A nanobody against an archaeal elongation factor 1-beta

The chemical problem at this site was to satisfy two kinds of surface at once. An exposed aromatic loop offered greasy carbon to bury, while beside it lay a strand and a helix rich in glutamates, whose charges are costly to remove from water without a partner. The target was elongation factor 1-beta from a Candidatus Woesearchaeota archaeon, and the binder was a 122-residue nanobody. Nothing was tested at the bench: the structures and all changes in binding came from computation.

Target sequence: MGKAYVIITLRIMPSSPEADLAHLQHHVDELVTKFAVKPGQFETKPFAFGLKALEVTFMMEESKGSTEPLEDDIKKIHDVENVEVTRIDRALG

Starting nanobody: QVQLQESGGGLVQAGGSLRLSCAASGNSISRAIAGWYRQAPGKEREFVASIQSSGSTYYADSVKGRFTISRDNAKNTVYLQMNSLKPEDTAVYYCAVYYFGRYAGSGDRFYWGQGTQVTVSS

The two are predicted to dock like this:
């Protein structure tokens, strides 16, 4: 019986369309690495209201618990308006 | 239940000004992204302007410098000041809001008004 894993996608809304998404991605990647079993996968997607969102998808062990501390840390980044969870799936199942 | 009511549309001569209002009820707009879209006959609905909960604003290129979005949290109302109006600004203008939560909803966090007609004559 292997470990239980979850796949999580966070949607990160920048504070403006002028936000440096590459720099934001780098900062978010550092935070995500503490939770993920391997590097997260990033994508920039249109959202609405003329804005783009940064998405990160990563896998973590289910036993690591809630991603709320990670979400709270991402919200503290200067160029972040908000963070939402768009996906939680079991990887083993 | 969140509801949005637009007002301030009408007929105006090219070069003129209008101010649209969007009064929200059922939830505070202070924690929402609010914005305006418009739809001209035979065209798809297009983004016009938005204001984030932080107060940051963004505009479509076609309206930059002519339109200003603002918000009055005490009145729970979003405004669109439209100056230097052109015939191509003729459309139904829709107010929209999106409320953040921990989990992204598909469409149940977006709210739309019924629209207000703006007609700019030459």
């Amino acid at each position: 019986m292997g470990k239980a894993y979850v796949i999580i996608t966070l949607r990160i809304m920048p504070s403006s369309p002028e936000a440096d998404l590459a720099h934001l991605q780098h900062h978010v990647d550092e935070l995500v690495t503490k939770f993920a079993v391997k590097p997260g996968q990033f994508e920039t997607k249109p959202f609405a209201f003329g804005l783009k969102a940064l998405e990160v998808t990563f896998m973590m062990e289910e036993s690591k618990g809630s991603t709320e501390p990670l979400e709270d840390d991402i919200k503290k980044i200067h160029d972040v308006e908000n963070v939402e969870v768009t996906r939680i799936d079991r990887a083993l199942g | 239940q969140v509801q949005l009511q637009e007002s301030g549309g009408g007929l105006v001569q090219a070069g003129g000004s209008l101010r649209l209002s969007c009064a929200a009820s059922g939830n505070s707009i202070s924690r929402a992204i609010a914005g305006w879209y418009r739809q001209a006959p035979g065209k798809e609905r297009e983004f016009v302007a938005s204001i984030q909960s932080s107060g940051s604003t963004y505009y479509a290129d076609s309206v930059k410098g002519r339109f200003t979005i603002s918000r009055d949290n005490a009145k729970n109302t979003v405004y669109l000041q439209m100056n230097s109006l052109k015939p191509e600004d003729t459309a139904v203008y829709y107010c929209a809001v999106y409320y953040f939560g921990r989990y992204a909803g598909s469409g149940d966090r977006f709210y739309w008004g019924q629209g207000t007609q703006v007609t700019v004559s030459s």

Residues are numbered sequentially along each chain, not by an antibody scheme. In the starting model, the binder's Ile33, Tyr37, Phe47, Ser50, Ala96, Tyr98 and Phe110 gathered around target Phe49. CDR2 reached the target's Ser15 loop and Glu81, and CDR3 ran along target Glu84 and Val85. Every replacement below was in the binder, and each mutant was built from and compared with the current lead, initially the starting design.

1. The first replacement was p.Gly101Thr, in CDR3, where the glycine's backbone hydrogen-bonded to target Glu84. It was predicted to be tolerated, with no clear gain, so the current lead stayed. Threonine kept that bond, as a backbone contact allows, and binder Tyr103 picked up packing against target Ile88.

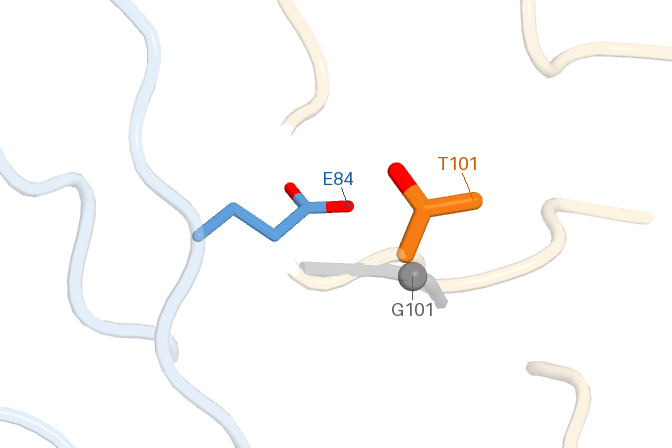
The p.Gly101Thr replacement beside target Glu84, with the old side chain in gray, the new one in orange and target residues in blue. Each close-up shows one of several predicted models, with close polar atoms joined by dashes; the text counts only contacts that most of the models share.

2. In p.Gly35Asp + p.Gly101Arg, one glycine had only grazed target Phe49 from CDR1, and the other had supplied the backbone bond to target Glu84. Predicted binding was much weaker, and no reliable pose emerged. A carboxylate next to an aromatic ring or a long arginine in the CDR3 turn could each have been responsible; this pair could not separate them.

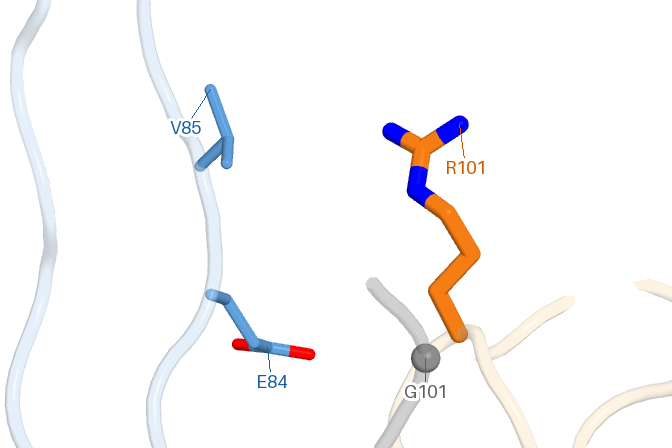
The p.Gly101Arg replacement, laid onto the earlier pose, with target Glu84 and Val85.

3. The mutant p.Gly101Leu + p.Arg102Tyr changed that same CDR3 glycine and its neighbor, an arginine that formed salt bridges with target Glu68 and Glu71 and paired its backbone with target Val85. The combination was predicted to be damaging. Neither new residue held a steady contact, binder Phe100 came off target Glu81 and Glu84, and binder Tyr103 left Val85. Losing a positive charge opposite an acidic helix was a plausible cause, though the leucine may have contributed.

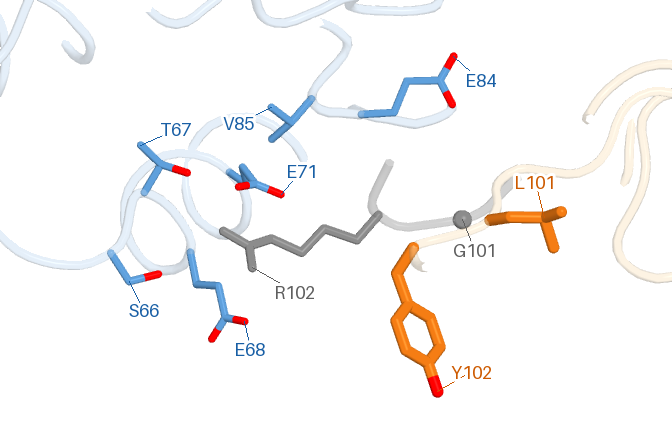
The p.Gly101Leu + p.Arg102Tyr pair with target Ser66, Thr67, Glu68, Glu71, Glu84 and Val85.

4. Further along CDR3, p.Ala104Gln replaced an alanine that rested on target Glu84 and made a backbone-to-backbone hydrogen bond with target Val85. Predicted binding was weaker. Glutamine found no lasting contact, and binder Arg102 lost its own backbone bond to Val85 while Tyr103 gained one. The longer side chain seemed to have shifted the loop along the strand.

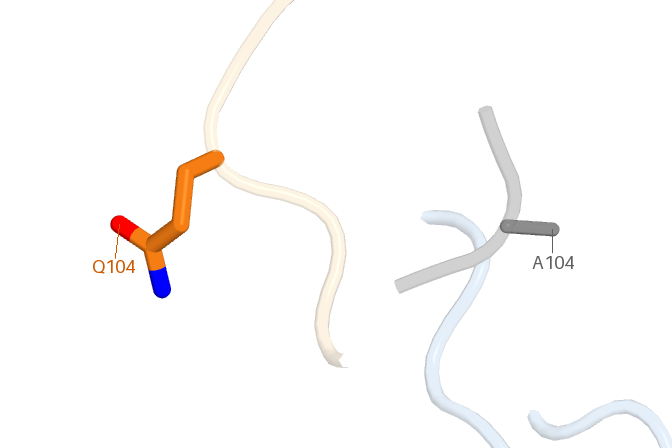
The p.Ala104Gln replacement, with the old binder laid onto the new pose and no target residue near enough to draw.

5. With p.Gly35Tyr, a large ring took the place of the CDR1 glycine that lay just within reach of target Phe49. This was predicted to be severely damaging, and the complex could not be placed with confidence. The glycine's value probably lay in the space it left, which a tyrosine would have taken from the target's ring.

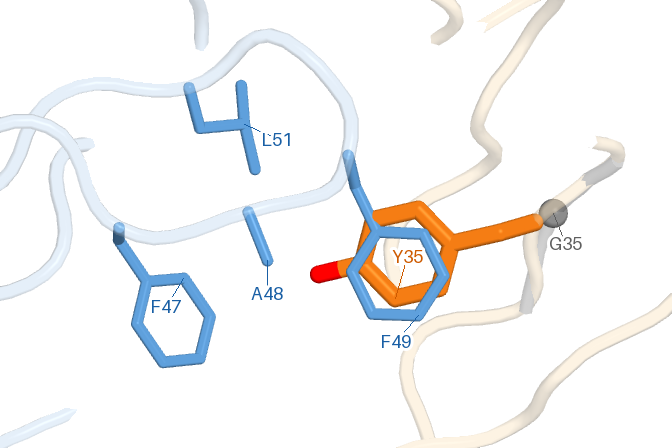
The p.Gly35Tyr replacement, laid onto the earlier pose, with target Phe47, Ala48, Phe49 and Leu51.

6. In CDR2, p.Ser53Ala altered a serine that hydrogen-bonded to target Glu81 through both its backbone and its hydroxyl. Predicted binding was essentially unchanged, and the current lead was retained. Alanine kept only the backbone bond, suggesting that the hydroxyl added little, as is common for polar contacts that compete with water.

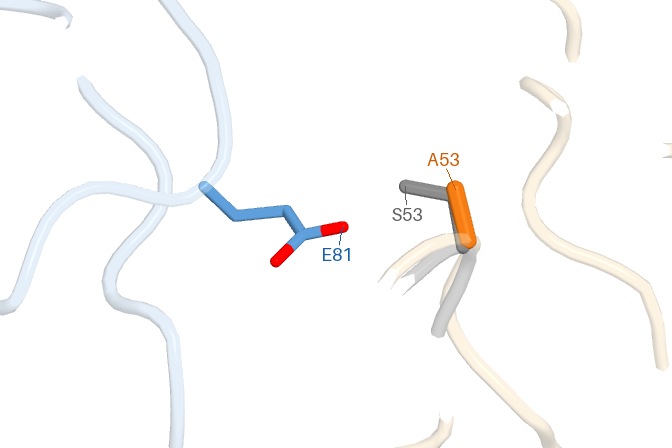
The p.Ser53Ala replacement beside target Glu81.

7. The replacement p.Val97Phe enlarged a residue at the base of CDR3 that had only marginal contact with target Phe49. The model treated it as tolerated but no improvement, and it was not kept. Phenylalanine was just as marginal, so the added bulk presumably pointed away from the interface.

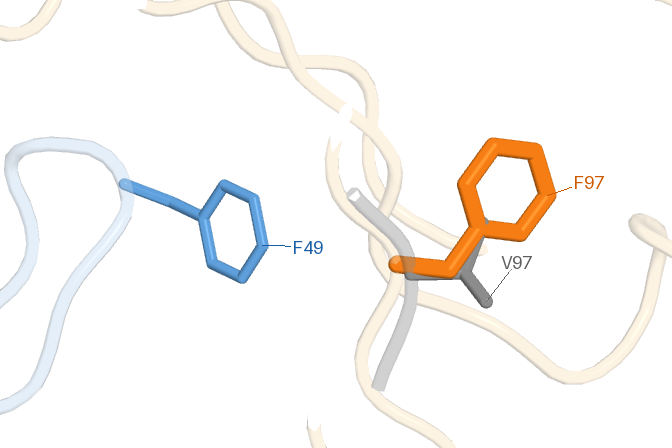
The p.Val97Phe replacement with target Phe49.

8. Next came p.Gly35Val, a small hydrophobic side chain at the CDR1 position that skimmed target Phe49. Predicted binding was far weaker, with no dependable pose. All three mutants that changed Gly35 had now fared this way, two of them with no other replacement. The simplest inference was a lack of room, even for valine.

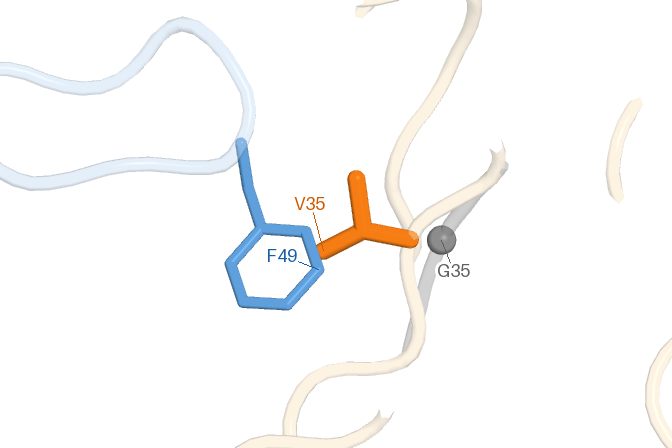
The p.Gly35Val replacement, laid onto the earlier pose, with target Phe49.

9. The mutant p.Tyr58Arg exchanged a CDR2 tyrosine that lay against target Pro17 and Gly50. It was predicted to be advantageous and became the current lead. Arginine preserved both contacts, reached target Leu51 and hydrogen-bonded to the backbone of Gly50; binder Gln52 also gained a bond to target Glu81. Arginine likely suited the spot because its stem could pack while its tip donated to an exposed carbonyl.

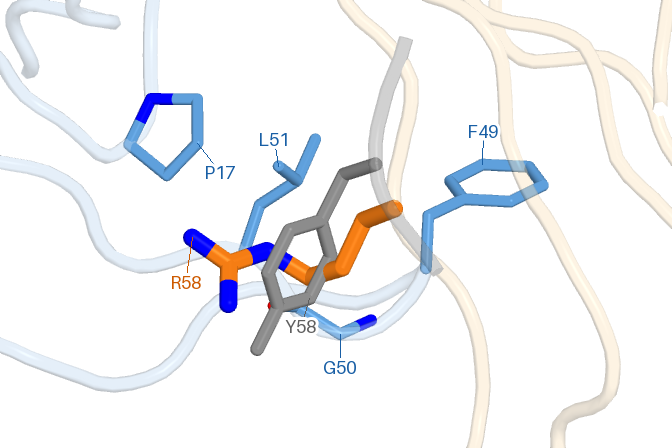
The p.Tyr58Arg replacement with target Pro17, Phe49, Gly50 and Leu51.

10. At the far end of CDR3, p.Phe110Ile replaced a ring that covered target Phe47, Ala48 and Phe49. Predicted binding became much weaker, and the pose was left uncertain. Isoleucine is also hydrophobic, so shape was the likely issue: a shorter, branched side chain could hardly span three residues as the flat ring had.

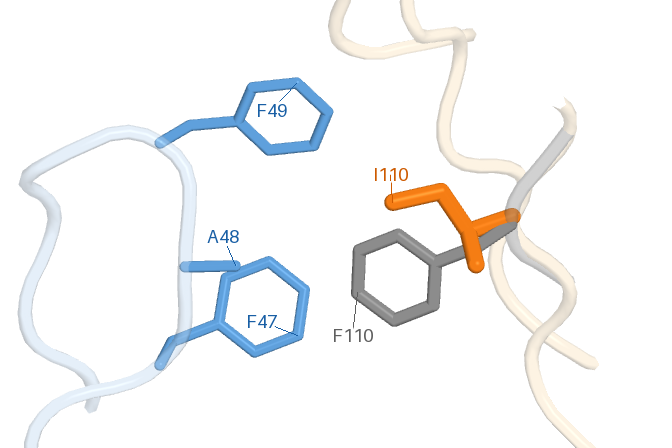
The p.Phe110Ile replacement, laid onto the earlier pose, with target Phe47, Ala48 and Phe49.

11. In CDR1, p.Ala34Leu enlarged an alanine at the very fringe of target Phe49. The change was predicted to be strongly damaging. Leucine remained at the fringe, and the only loss was the bond from binder Gln52 to target Glu81. These contacts did not explain so large an effect; crowding within the nanobody itself was one possibility.

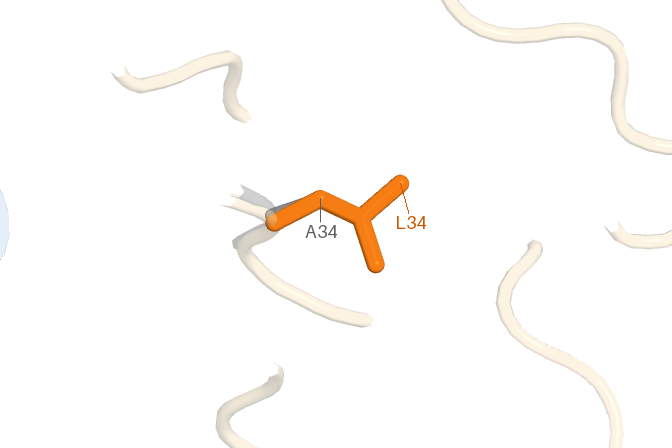
The p.Ala34Leu replacement, with no target residue near enough to draw.

12. The replacement p.Gly101Thr returned, now alongside Arg58, at the glycine whose backbone bonded to target Glu84. This time predicted binding was stronger, and the mutant became the current lead. The backbone bond persisted, and binder Arg102 added a hydrogen bond to target Ser66. Threonine may have steadied the loop, but since it had been neutral in the starting design, any benefit seemed to depend on context.

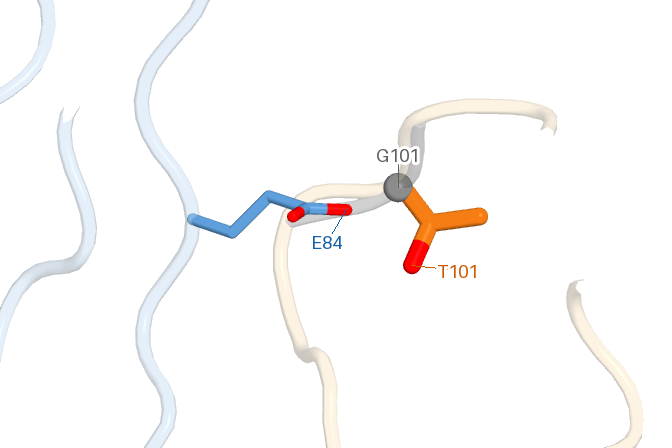
The p.Gly101Thr replacement beside target Glu84.

13. The pair p.Ser28Thr + p.Gln52Leu involved a CDR1 serine with no regular target contact and a CDR2 glutamine. In the current lead, that glutamine hydrogen-bonded to target Glu81 and the backbone of target Pro14, and packed against target Leu51 and Glu81. Predicted binding was weaker. Thr28 stayed clear of the target, while Leu52 touched target Ser15, Leu51 and Glu81 but could make neither bond. Those lost bonds were the likelier cause, although neither replacement was tried alone.

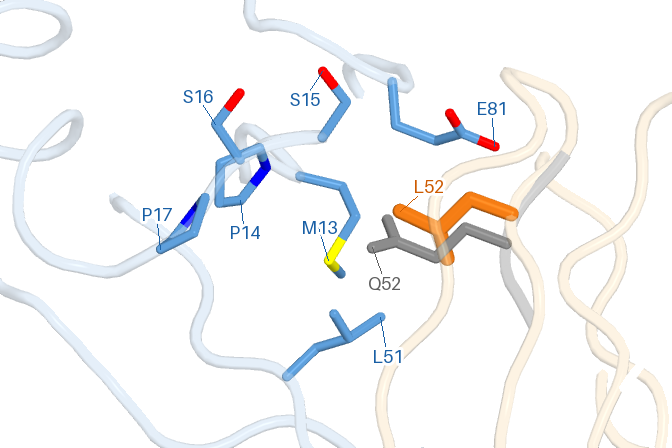
The p.Gln52Leu replacement with target Met13, Pro14, Ser15, Ser16, Pro17, Leu51 and Glu81.

14. With p.Ser50Arg, the change fell on a CDR2 serine that touched target Phe49 and hydrogen-bonded to its backbone. The predicted damage was large. Arginine kept both interactions and added target Leu51, but its neighbors paid: binder Ile33 lost Leu51, binder Phe47 lost target Gly50, and binder Ser56 lost its bond to the target Ser15 backbone. The long side chain apparently wedged apart a closely fitted region.

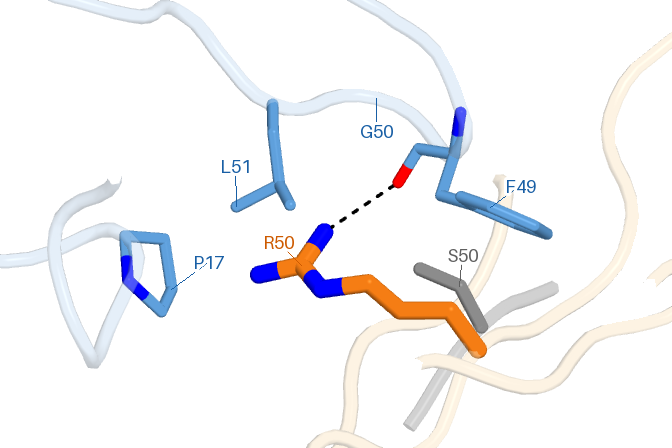
The p.Ser50Arg replacement with target Pro17, Phe49, Gly50 and Leu51.

15. In p.Ile33Pro + p.Thr101Ser, the CDR1 isoleucine had packed against target Met13, Phe49 and Leu51, and the CDR3 threonine had held the backbone bond to target Glu84. Together they gave far weaker predicted binding and no trustworthy pose. Proline was the more drastic change, altering backbone as well as side chain, but this mutant alone could not assign the blame.

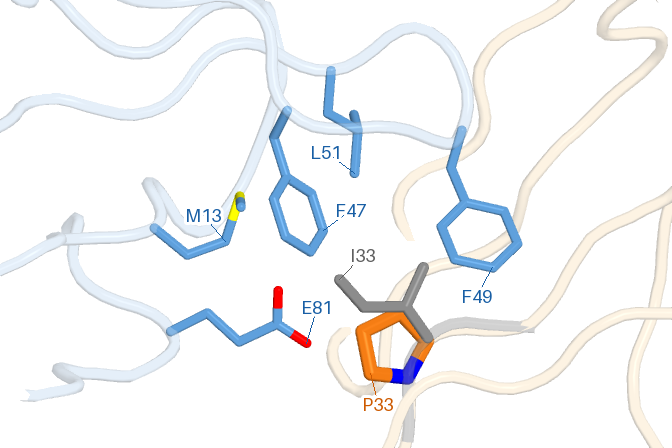
The p.Ile33Pro replacement, laid onto the earlier pose, with target Met13, Phe47, Phe49, Leu51 and Glu81.

16. The replacement p.Tyr98Phe removed one hydroxyl from a CDR3 residue that hydrogen-bonded to target Arg11 and Glu84 and packed against target Phe47, Phe49 and Glu84. It was predicted to be highly damaging. The ring kept its packing, but both bonds vanished. Binder Ala104 also moved from Glu84 to target Thr86, and binder Ser56 lost its bond to target Ser15. The hydroxyl probably satisfied two charged groups at the edge of the hydrophobic patch, where water could not easily stand in.

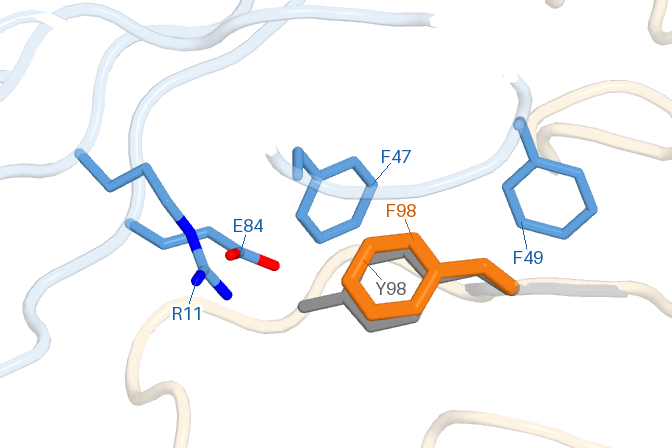
The p.Tyr98Phe replacement with target Arg11, Phe47, Phe49 and Glu84.

17. Then p.Ile33Pro was made by itself, again replacing the side chain that bridged target Met13, Phe49 and Leu51. Predicted binding was much weaker, so proline alone was enough for a large loss. It touched Met13 and Phe49 but missed Leu51. Binder Gln52 gained packing on target Ser15 yet lost its bond to target Glu81, binder Ser56 lost its bond to Ser15, and binder Ala96 left Phe49. A shorter reach and a distorted backbone were both plausible reasons.

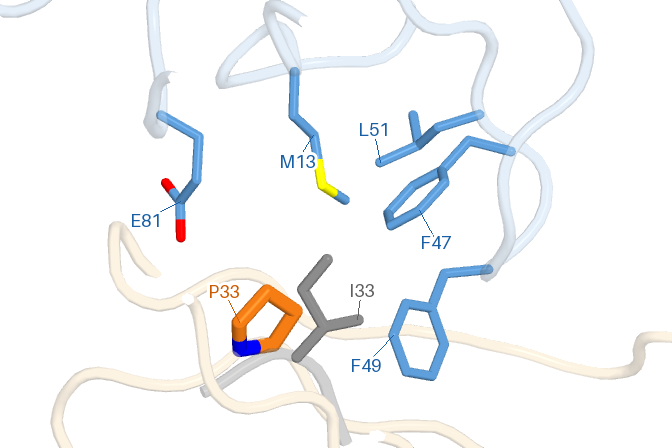
The p.Ile33Pro replacement with target Met13, Phe47, Phe49, Leu51 and Glu81.

18. The mutant p.Ser53Gly + p.Arg109Asn changed the CDR2 serine that bonded twice to target Glu81 and a CDR3 arginine with no consistent target contact. Predicted binding was stronger, and this became the current lead. Gly53 kept the backbone bond, Asn109 made no steady contact, and binder Ser54 now bonded to Glu81 through both backbone and side chain. Glycine may have let the turn adjust in a way alanine had not, but the credit belonged to the pair.

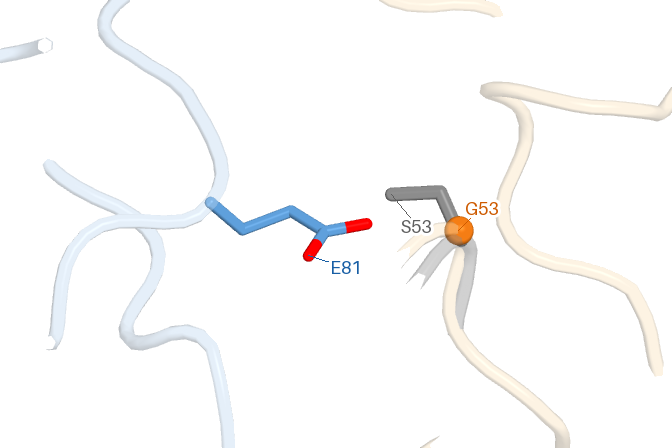
The p.Ser53Gly replacement beside target Glu81.

That last mutant was the best design overall, carrying p.Ser53Gly + p.Tyr58Arg + p.Gly101Thr + p.Arg109Asn. Its predicted binding was far stronger than that of the starting nanobody, and its interface was modelled with confidence.

Final nanobody: QVQLQESGGGLVQAGGSLRLSCAASGNSISRAIAGWYRQAPGKEREFVASIQGSGSTRYADSVKGRFTISRDNAKNTVYLQMNSLKPEDTAVYYCAVYYFTRYAGSGDNFYWGQGTQVTVSS

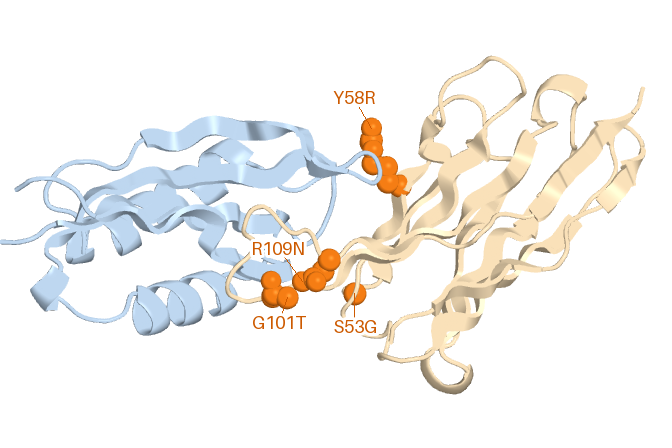
The whole final complex, with the target in pale blue, the binder in pale orange and the side chains that differ from the start as orange spheres.

What the predictions favored, above all, was a close-fitting pocket for target Phe49. On the binder, that meant a branched hydrophobic residue at 33, an aromatic ring at 110, and small residues at 34, 35 and 50, with glycine at 35. Binder Tyr37, Phe47 and Ala96 completed the pocket but were never varied. Position 98 called for tyrosine, with a ring for the hydrophobic patch and a hydroxyl for target Arg11 and Glu84.

Around this core, the predictions favored polar partners. Binder Arg58 packed on the target's loops and bonded to its Gly50 backbone, Gln52 bonded to the target backbone, and a Gly53–Ser54 turn engaged target Glu81. In CDR3, the preferred arrangement had threonine at 101, an arginine at 102 facing target Glu68 and Glu71, and a small residue at 104 that let the backbone pair with target Val85. The things to avoid were added bulk at 34, 35, 50 or 104, proline at 33, a smaller aliphatic residue at 110, and trading the polar group at 98, and probably those at 52 and 102, for packing alone.